Mutations in a nanobody against a DUF2969 protein

The target was a DUF2969 domain-containing protein from Carnobacteriaceae: MSKRNKKSEVMIKETNRNSEDFTELELFVGNEKIGTIQQEKEQAITTINKNGNQAKAKNIDEAINNLIMDYNLHYM

The starting nanobody, numbered sequentially along its chain: QLQLVESGGGLVQAGGSMRLSCAASGSIEDYLMGWHRQAPGKQRELVAAIAGGLTFYDDSVKGRFTISRDNTKNTVYLQMNSLKVEDTAVYYCARLSVVDGPYSYWGQGTQVTVSS

Predicted complex (target, then binder):
């Protein structure tokens, strides 16, 4: 990395759709939503990028990294 | 720069309990915070993470460990119950937003040693 990206912090907001059996988090860079993470009770984690494309992740770290990498590749 | 400082580690007998704390120099509310651990000769592994009110756990600690946080104190906790010898490790607090290359926000770690 030859240049540090000052605007690359990722923030996470819960949605009001969270329940006992359903987890949903929205990821933001600044005010821009870069994707959504969903998990039905103990199942694999699903990521949804800005275009609505879904993928699976084995844990929350992988899910966040996948959405960040997707955003950096296509939209930064 | 965000600073993270872990505390609460030490020596405990197997079957015992211990609570780790991670004090942050800034707000943690809008970020994923986590605990990782590294045992001698092994790679650092995720133990637990918290984002908003939601928690995630490695299978090896489910039912025994509880992550929590107090956003008004900018502090993350790891309650460890039913400790086993294999839980012996240095435990690190981290903010898991790793966008800026080789430097992430990690604490210096706190040693947890579980004796039989």
């Amino acid at each position: 990395m030859s240049k540090r990206n000052k605007k690359s912090e990722v923030m996470i907001k819960e949605t009001n759709r969270n329940s006992e059996d359903f987890t949903e988090l929205e990821l933001f860079v600044g005010n821009e939503k870069i994707g959504t993470i969903q998990q039905e009770k103990e199942q694999a984690i699903t990521t949804i990028n800005k275009n609505g494309n879904q993928a699976k992740a084995k844990n929350i770290d992988e899910a966040i990294n996948n959405l960040i990498m997707d955003y950096n590749l296509h939209y930064m | 720069q965000l600073q993270l400082v872990e505390s609460g580690g030490g020596l405990v007998q197997a079957g015992g309990s211990m609570r780790l704390s991670c004090a942050a120099s800034g707000s943690i509310e809008d970020y994923l915070m986590g605990w990782h651990r590294q045992a001698p000769g092994k790679q650092r592994e995720l133990v637990a993470a918290i984002a908003g009110g939601l928690t995630f756990y490695d299978d090896s600690v489910k039912g025994r460990f509880t992550i929590s946080r107090d956003n008004t104190k900018n502090t993350v906790y790891l309650q460890m119950n039913s400790l086993k010898v294999e839980d012996t490790a240095v435990y690190y607090c981290a903010r898991l937003s790793v966008v800026d290359g080789p430097y992430s926000y990690w604490g210096q770690g706190t040693q947890v040693t579980v004796s039989s």

All structures and effects on binding were computed, not measured.

1. The sequence containing p.Ser97Gly + p.Ser104Asp, both in CDR3, was predicted to bind far more tightly and became the parent. Binder Ser97 had only grazed target Ser8, Glu9 and Val10, whereas Gly97 formed a backbone-to-backbone hydrogen bond with Val10. Position 104 made no steady contact either way. Glycine's flexibility may have let the backbones pair, although neither mutation was tested alone.

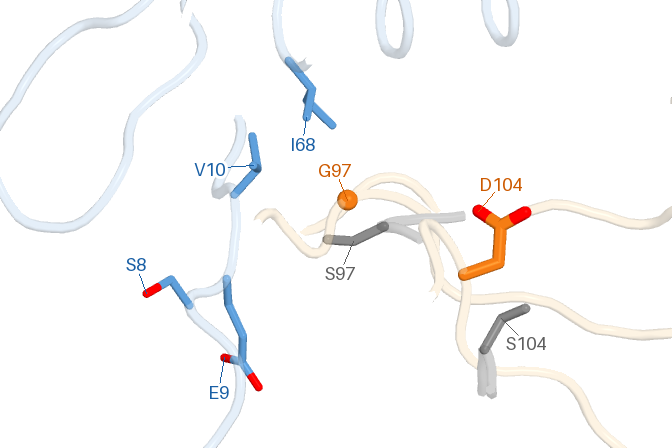
Binder p.Ser97Gly + p.Ser104Asp near target Ser8, Glu9 and Val10, with old side chains gray, new ones orange and target residues blue. Each close-up shows one of several predicted models, with close polar atoms joined by dashes; a bond that most other predictions lack is treated as absent in the text.

2. The p.Asp30Ser + p.Arg95Ile mutant was compared with the parent, and its predicted binding was worse. In CDR1, Ser30 kept the packing on target Met11 and the backbone bond to target Ile12. In CDR3, uncharged Ile95 lost the salt bridge to target Glu9, making it the likelier cause.

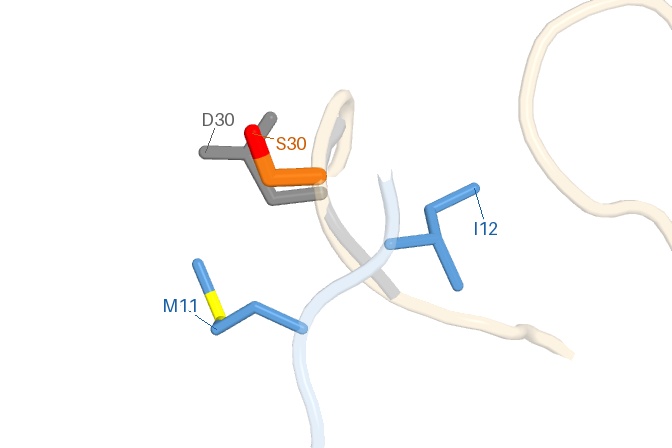
Binder p.Asp30Ser beside target Met11 and Ile12.

3. In CDR3, p.Gly97Tyr weakened predicted binding. The tyrosine lay against target helix residues Ile64 and Asn65, but the backbone bond to target Val10 disappeared. Binder framework residues His36 and Leu46 also lost hold of target Asp61. New contacts in CDR1 and CDR2 suggested that the bulky ring had shifted the binder.

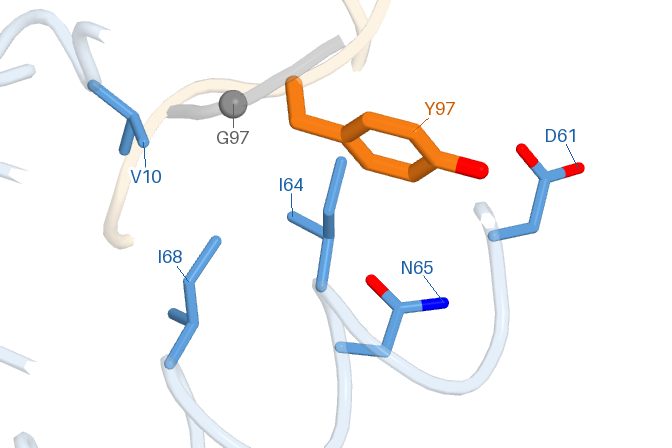
Binder p.Gly97Tyr with target Val10, Asp61, Ile64 and Asn65.

4. For mutant p.Phe56Ile + p.Pro102Tyr, computed binding was greatly diminished. In the parent, CDR2 Phe56 rested on target Leu25 and Ile60, while CDR3 Pro102 had no stable partner. The mutant could not be placed reliably on the target, so its contacts offered no explanation.

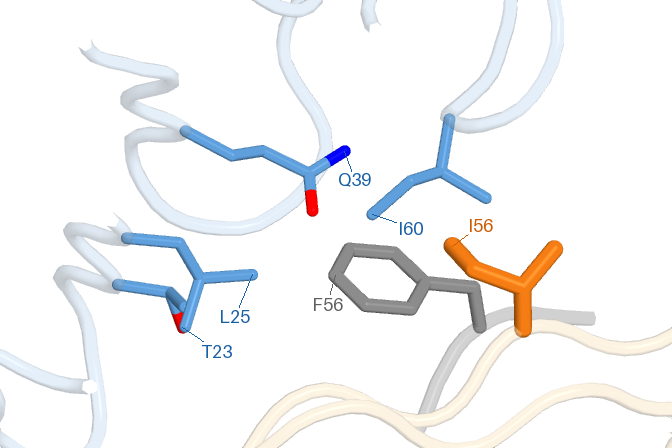
Binder p.Phe56Ile with target Thr23, Leu25 and Ile60.

5. The model suggested that p.Phe56Val + p.Tyr103Leu left affinity far lower than the parent's. Again, no trustworthy arrangement of the complex emerged. Binder Tyr103, in CDR3, had lacked a steady contact in the parent. Both this mutant and the previous one removed the Phe56 ring, hinting that smaller, branched side chains covered its hydrophobic patch poorly, though neither isolated that change.

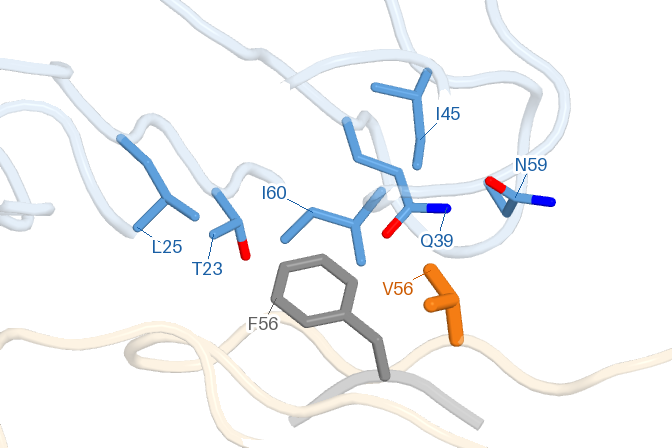
Binder p.Phe56Val with target Leu25, Ile45 and Ile60.

6. The sequence containing p.Tyr105Asn was predicted to bind more loosely. This CDR3 tyrosine had only brushed target Lys7 and Glu9, and asparagine made no lasting contact, while binder Arg95 gained packing on Glu9. These small changes did not readily explain the loss.

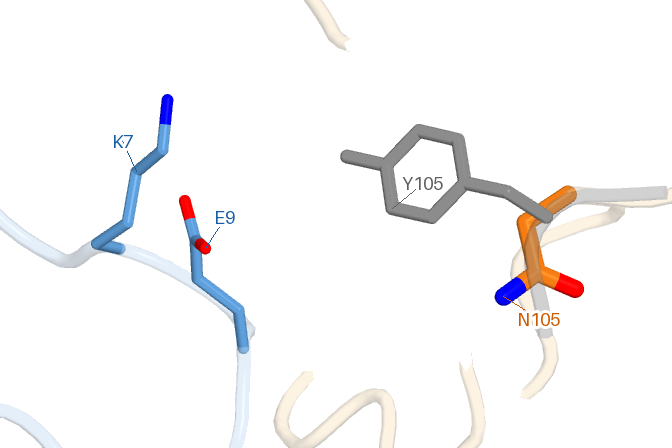
Binder p.Tyr105Asn near target Lys7 and Glu9.

7. Set against the parent, the CDR3 mutant p.Val98Ser + p.Val99Thr had better predicted binding and was carried forward. Ser98 settled against target Lys7, which valine had scarcely reached. Thr99 kept valine's contacts with target Ser8, Tyr71 and Asn72 and added a hydrogen bond to the Ser8 backbone. Threonine offered a hydroxyl on a valine-like shape, though either mutation could have contributed.

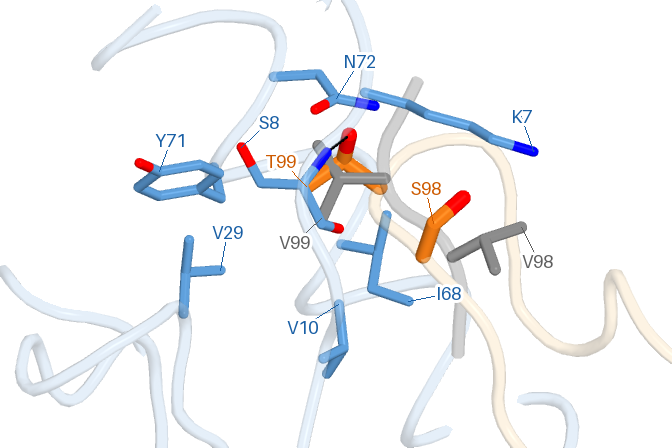
Binder p.Val98Ser + p.Val99Thr with target Lys7, Ser8, Tyr71 and Asn72.

8. In the same loop, p.Thr99Ser weakened modelled binding. Serine's backbone still bonded to target Ser8 and Asn72, but the side-chain hydrogen bond and the packing on target Ser8 and Tyr71 were gone. Threonine's methyl group probably both filled space and oriented the hydroxyl.

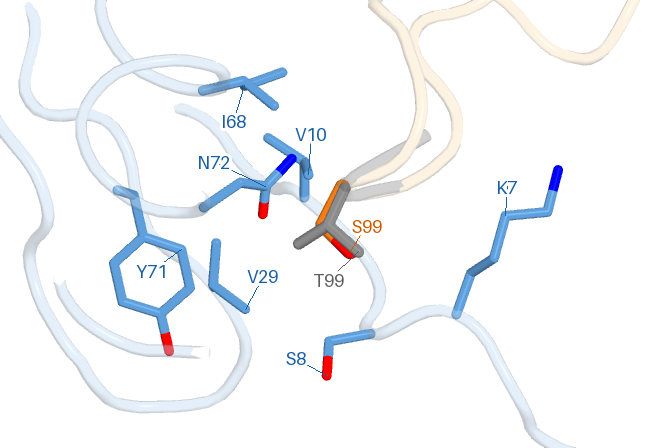
Binder p.Thr99Ser with target Ser8, Tyr71 and Asn72.

9. For mutant p.Phe56Lys, predicted binding was sharply diminished. The CDR2 ring had covered target Thr23, Leu25 and Ile60, whereas lysine touched target Ile45 and Ile60. Binder Ala51 also lost contact with Leu25. This single mutation supported the inference that the largely nonpolar patch suited a broad aromatic face better than a flexible, charged chain.

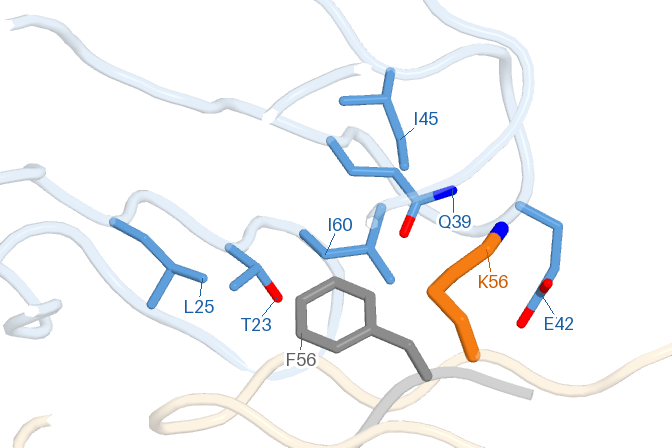
Binder p.Phe56Lys with target Thr23, Leu25, Ile45 and Ile60.

10. The model suggested that p.Tyr103Lys left affinity lower than before. In the current parent, CDR3 Tyr103 leaned on target Asp61 and hydrogen-bonded to it. Lysine made a salt bridge there instead, but other contacts vanished, including the bridge from binder Asp104 to target Lys7. A new charge pair apparently did not repay those losses.

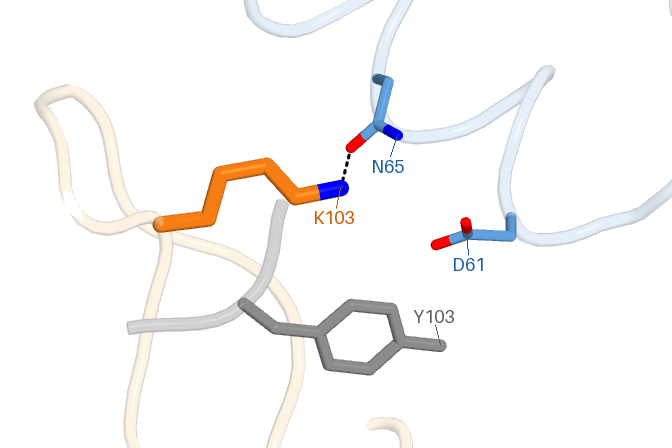
Binder p.Tyr103Lys near target Asp61 and Asn65, with the old binder laid onto the new pose.

11. The p.Asp100Ala + p.Gly101Ser mutant was judged about equivalent in predicted binding, so the parent was retained. Within CDR3, Ala100 touched target Lys7 as aspartate had, Ser101 lost a faint contact with target Ile68, and Pro102 picked up packing on Ile68. The charge at position 100 seemed dispensable in this pairing.

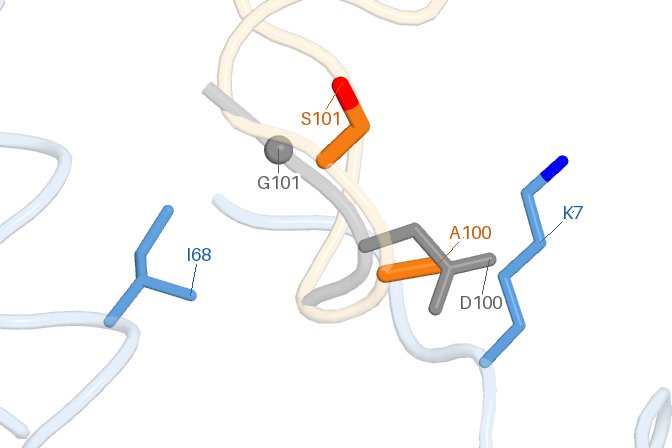
Binder p.Asp100Ala + p.Gly101Ser near target Lys7 and Ile68.

12. The sequence containing p.Gly52Leu + p.Gly97Tyr was predicted to bind far more loosely. CDR2 Leu52 met target Lys13 and Glu14, while CDR3 Tyr97 met target Lys7 and this time kept the bond to target Val10. However, binder Gly53, Arg95 and Thr99 lost polar links to target Glu14, Glu9 and Ser8, respectively. Added bulk may have displaced these neighbours.

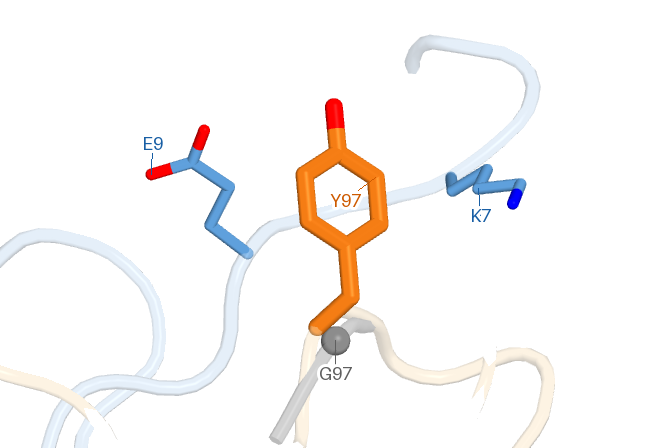
Binder p.Gly97Tyr with target Lys7 and Glu9.

13. In CDR2, p.Leu54Arg greatly strengthened predicted binding, and this mutant became the parent. Arginine preserved leucine's packing on target Asn18, Thr23 and Leu25 and reached target Glu14. It also hydrogen-bonded to Asn18, Thr23 and the backbones of target Ser19 and Phe22. Its long stem apparently did leucine's job while its guanidinium tip engaged the polar groups beyond.

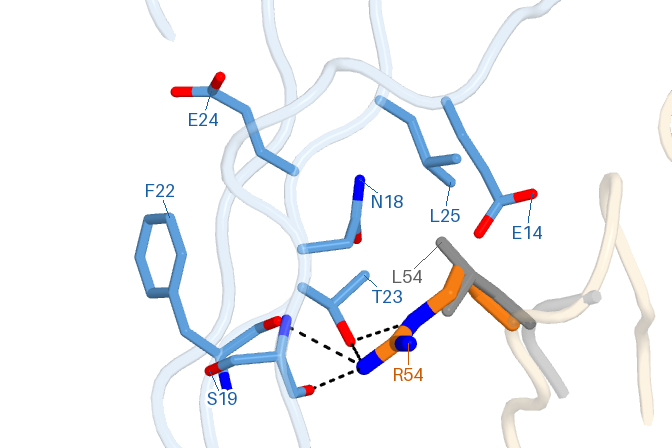
Binder p.Leu54Arg with target Glu14, Asn18, Ser19, Phe22, Thr23 and Leu25.

14. For mutant p.Gly53Pro + p.Asp100Tyr, computed binding was diminished. CDR2 Pro53 touched target Glu14 but lost glycine's backbone hydrogen bond, plausibly because proline has no amide hydrogen. Binder Arg54 gained a salt bridge to Glu14 while losing its bonds to target Phe22 and Thr23. CDR3 Tyr100 still contacted target Lys7, so suspicion fell mainly on the proline.

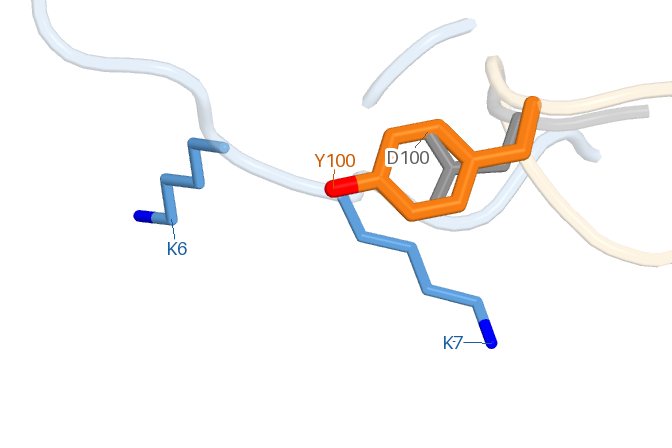
Binder p.Asp100Tyr beside target Lys6 and Lys7.

15. The model suggested that p.Gly53Arg + p.Arg54Leu left affinity far lower than before. Binder Arg53 kept the backbone bond to target Glu14, but Leu54 offered only packing, with none of arginine's hydrogen bonds. An arginine one position earlier in CDR2 seemed unable to stand in for Arg54.

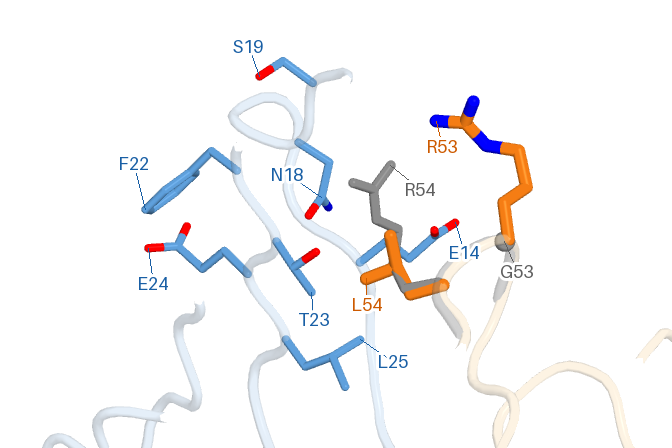
Binder p.Gly53Arg + p.Arg54Leu with target Glu14, Asn18, Thr23 and Leu25.

16. The p.Gly52Ser + p.Tyr103Phe mutant was compared with the parent, and its predicted binding was far worse. CDR2 Ser52 gained a hydrogen bond to target Glu14. CDR3 Phe103, lacking the hydroxyl, only skimmed target Asp61, and binder His36 lost its bond there too. A weaker hold on Asp61 was a plausible cause, but so was the loss of binder Gly52.

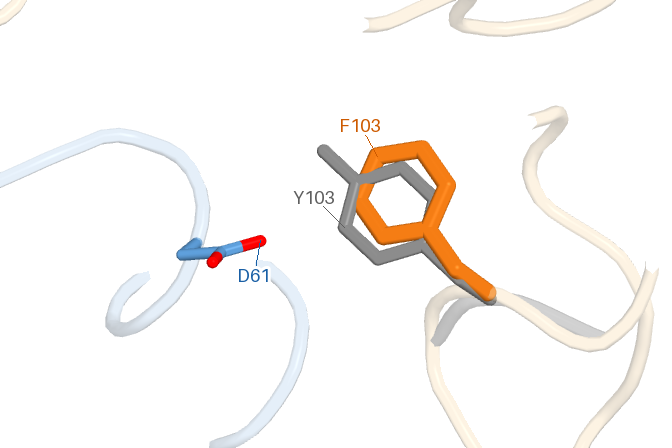
Binder p.Tyr103Phe beside target Asp61.

The best design was mutant 13, which carried p.Leu54Arg + p.Ser97Gly + p.Val98Ser + p.Val99Thr + p.Ser104Asp and was predicted to bind far better than the start: QLQLVESGGGLVQAGGSMRLSCAASGSIEDYLMGWHRQAPGKQRELVAAIAGGRTFYDDSVKGRFTISRDNTKNTVYLQMNSLKVEDTAVYYCARLGSTDGPYDYWGQGTQVTVSS

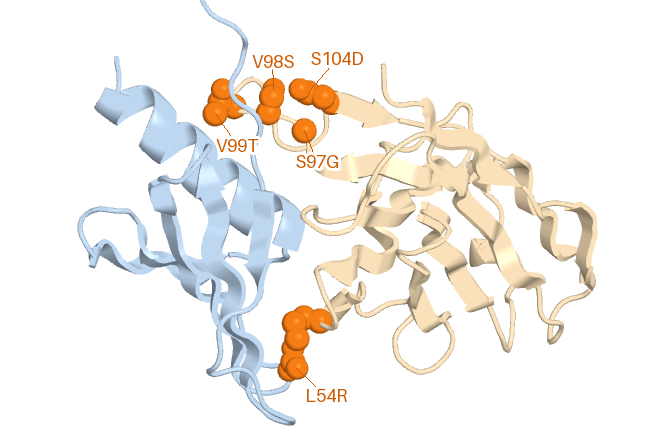
The final complex, with the target pale blue, the binder pale orange and side chains differing from the start as orange spheres.

Against this target, the predictions favored backbone pairing, with binder residues 30, 97 and 99 bonded to target Ile12, Val10 and Ser8. That went with glycine at 97 and a branched, hydroxyl-bearing threonine at 99. In CDR2, they favored arginine at 54, to reach the polar groups around target Asn18 to Thr23, and an aromatic ring at 56 over target Leu25 and Ile60. Binder Arg95 paired with target Glu9, and binder Tyr103 and His36 hydrogen-bonded to target Asp61. Binder positions 100 and 101 appeared more tolerant.

The predictions disfavored lysine at binder position 56 or 103, tyrosine at 97, serine at 99 and asparagine at 105. Replacing binder Gly52, Gly53 or Arg95 also looked risky, although that evidence came only from double mutants. A new contact tended to accompany better predicted binding when the existing packing and hydrogen bonds survived.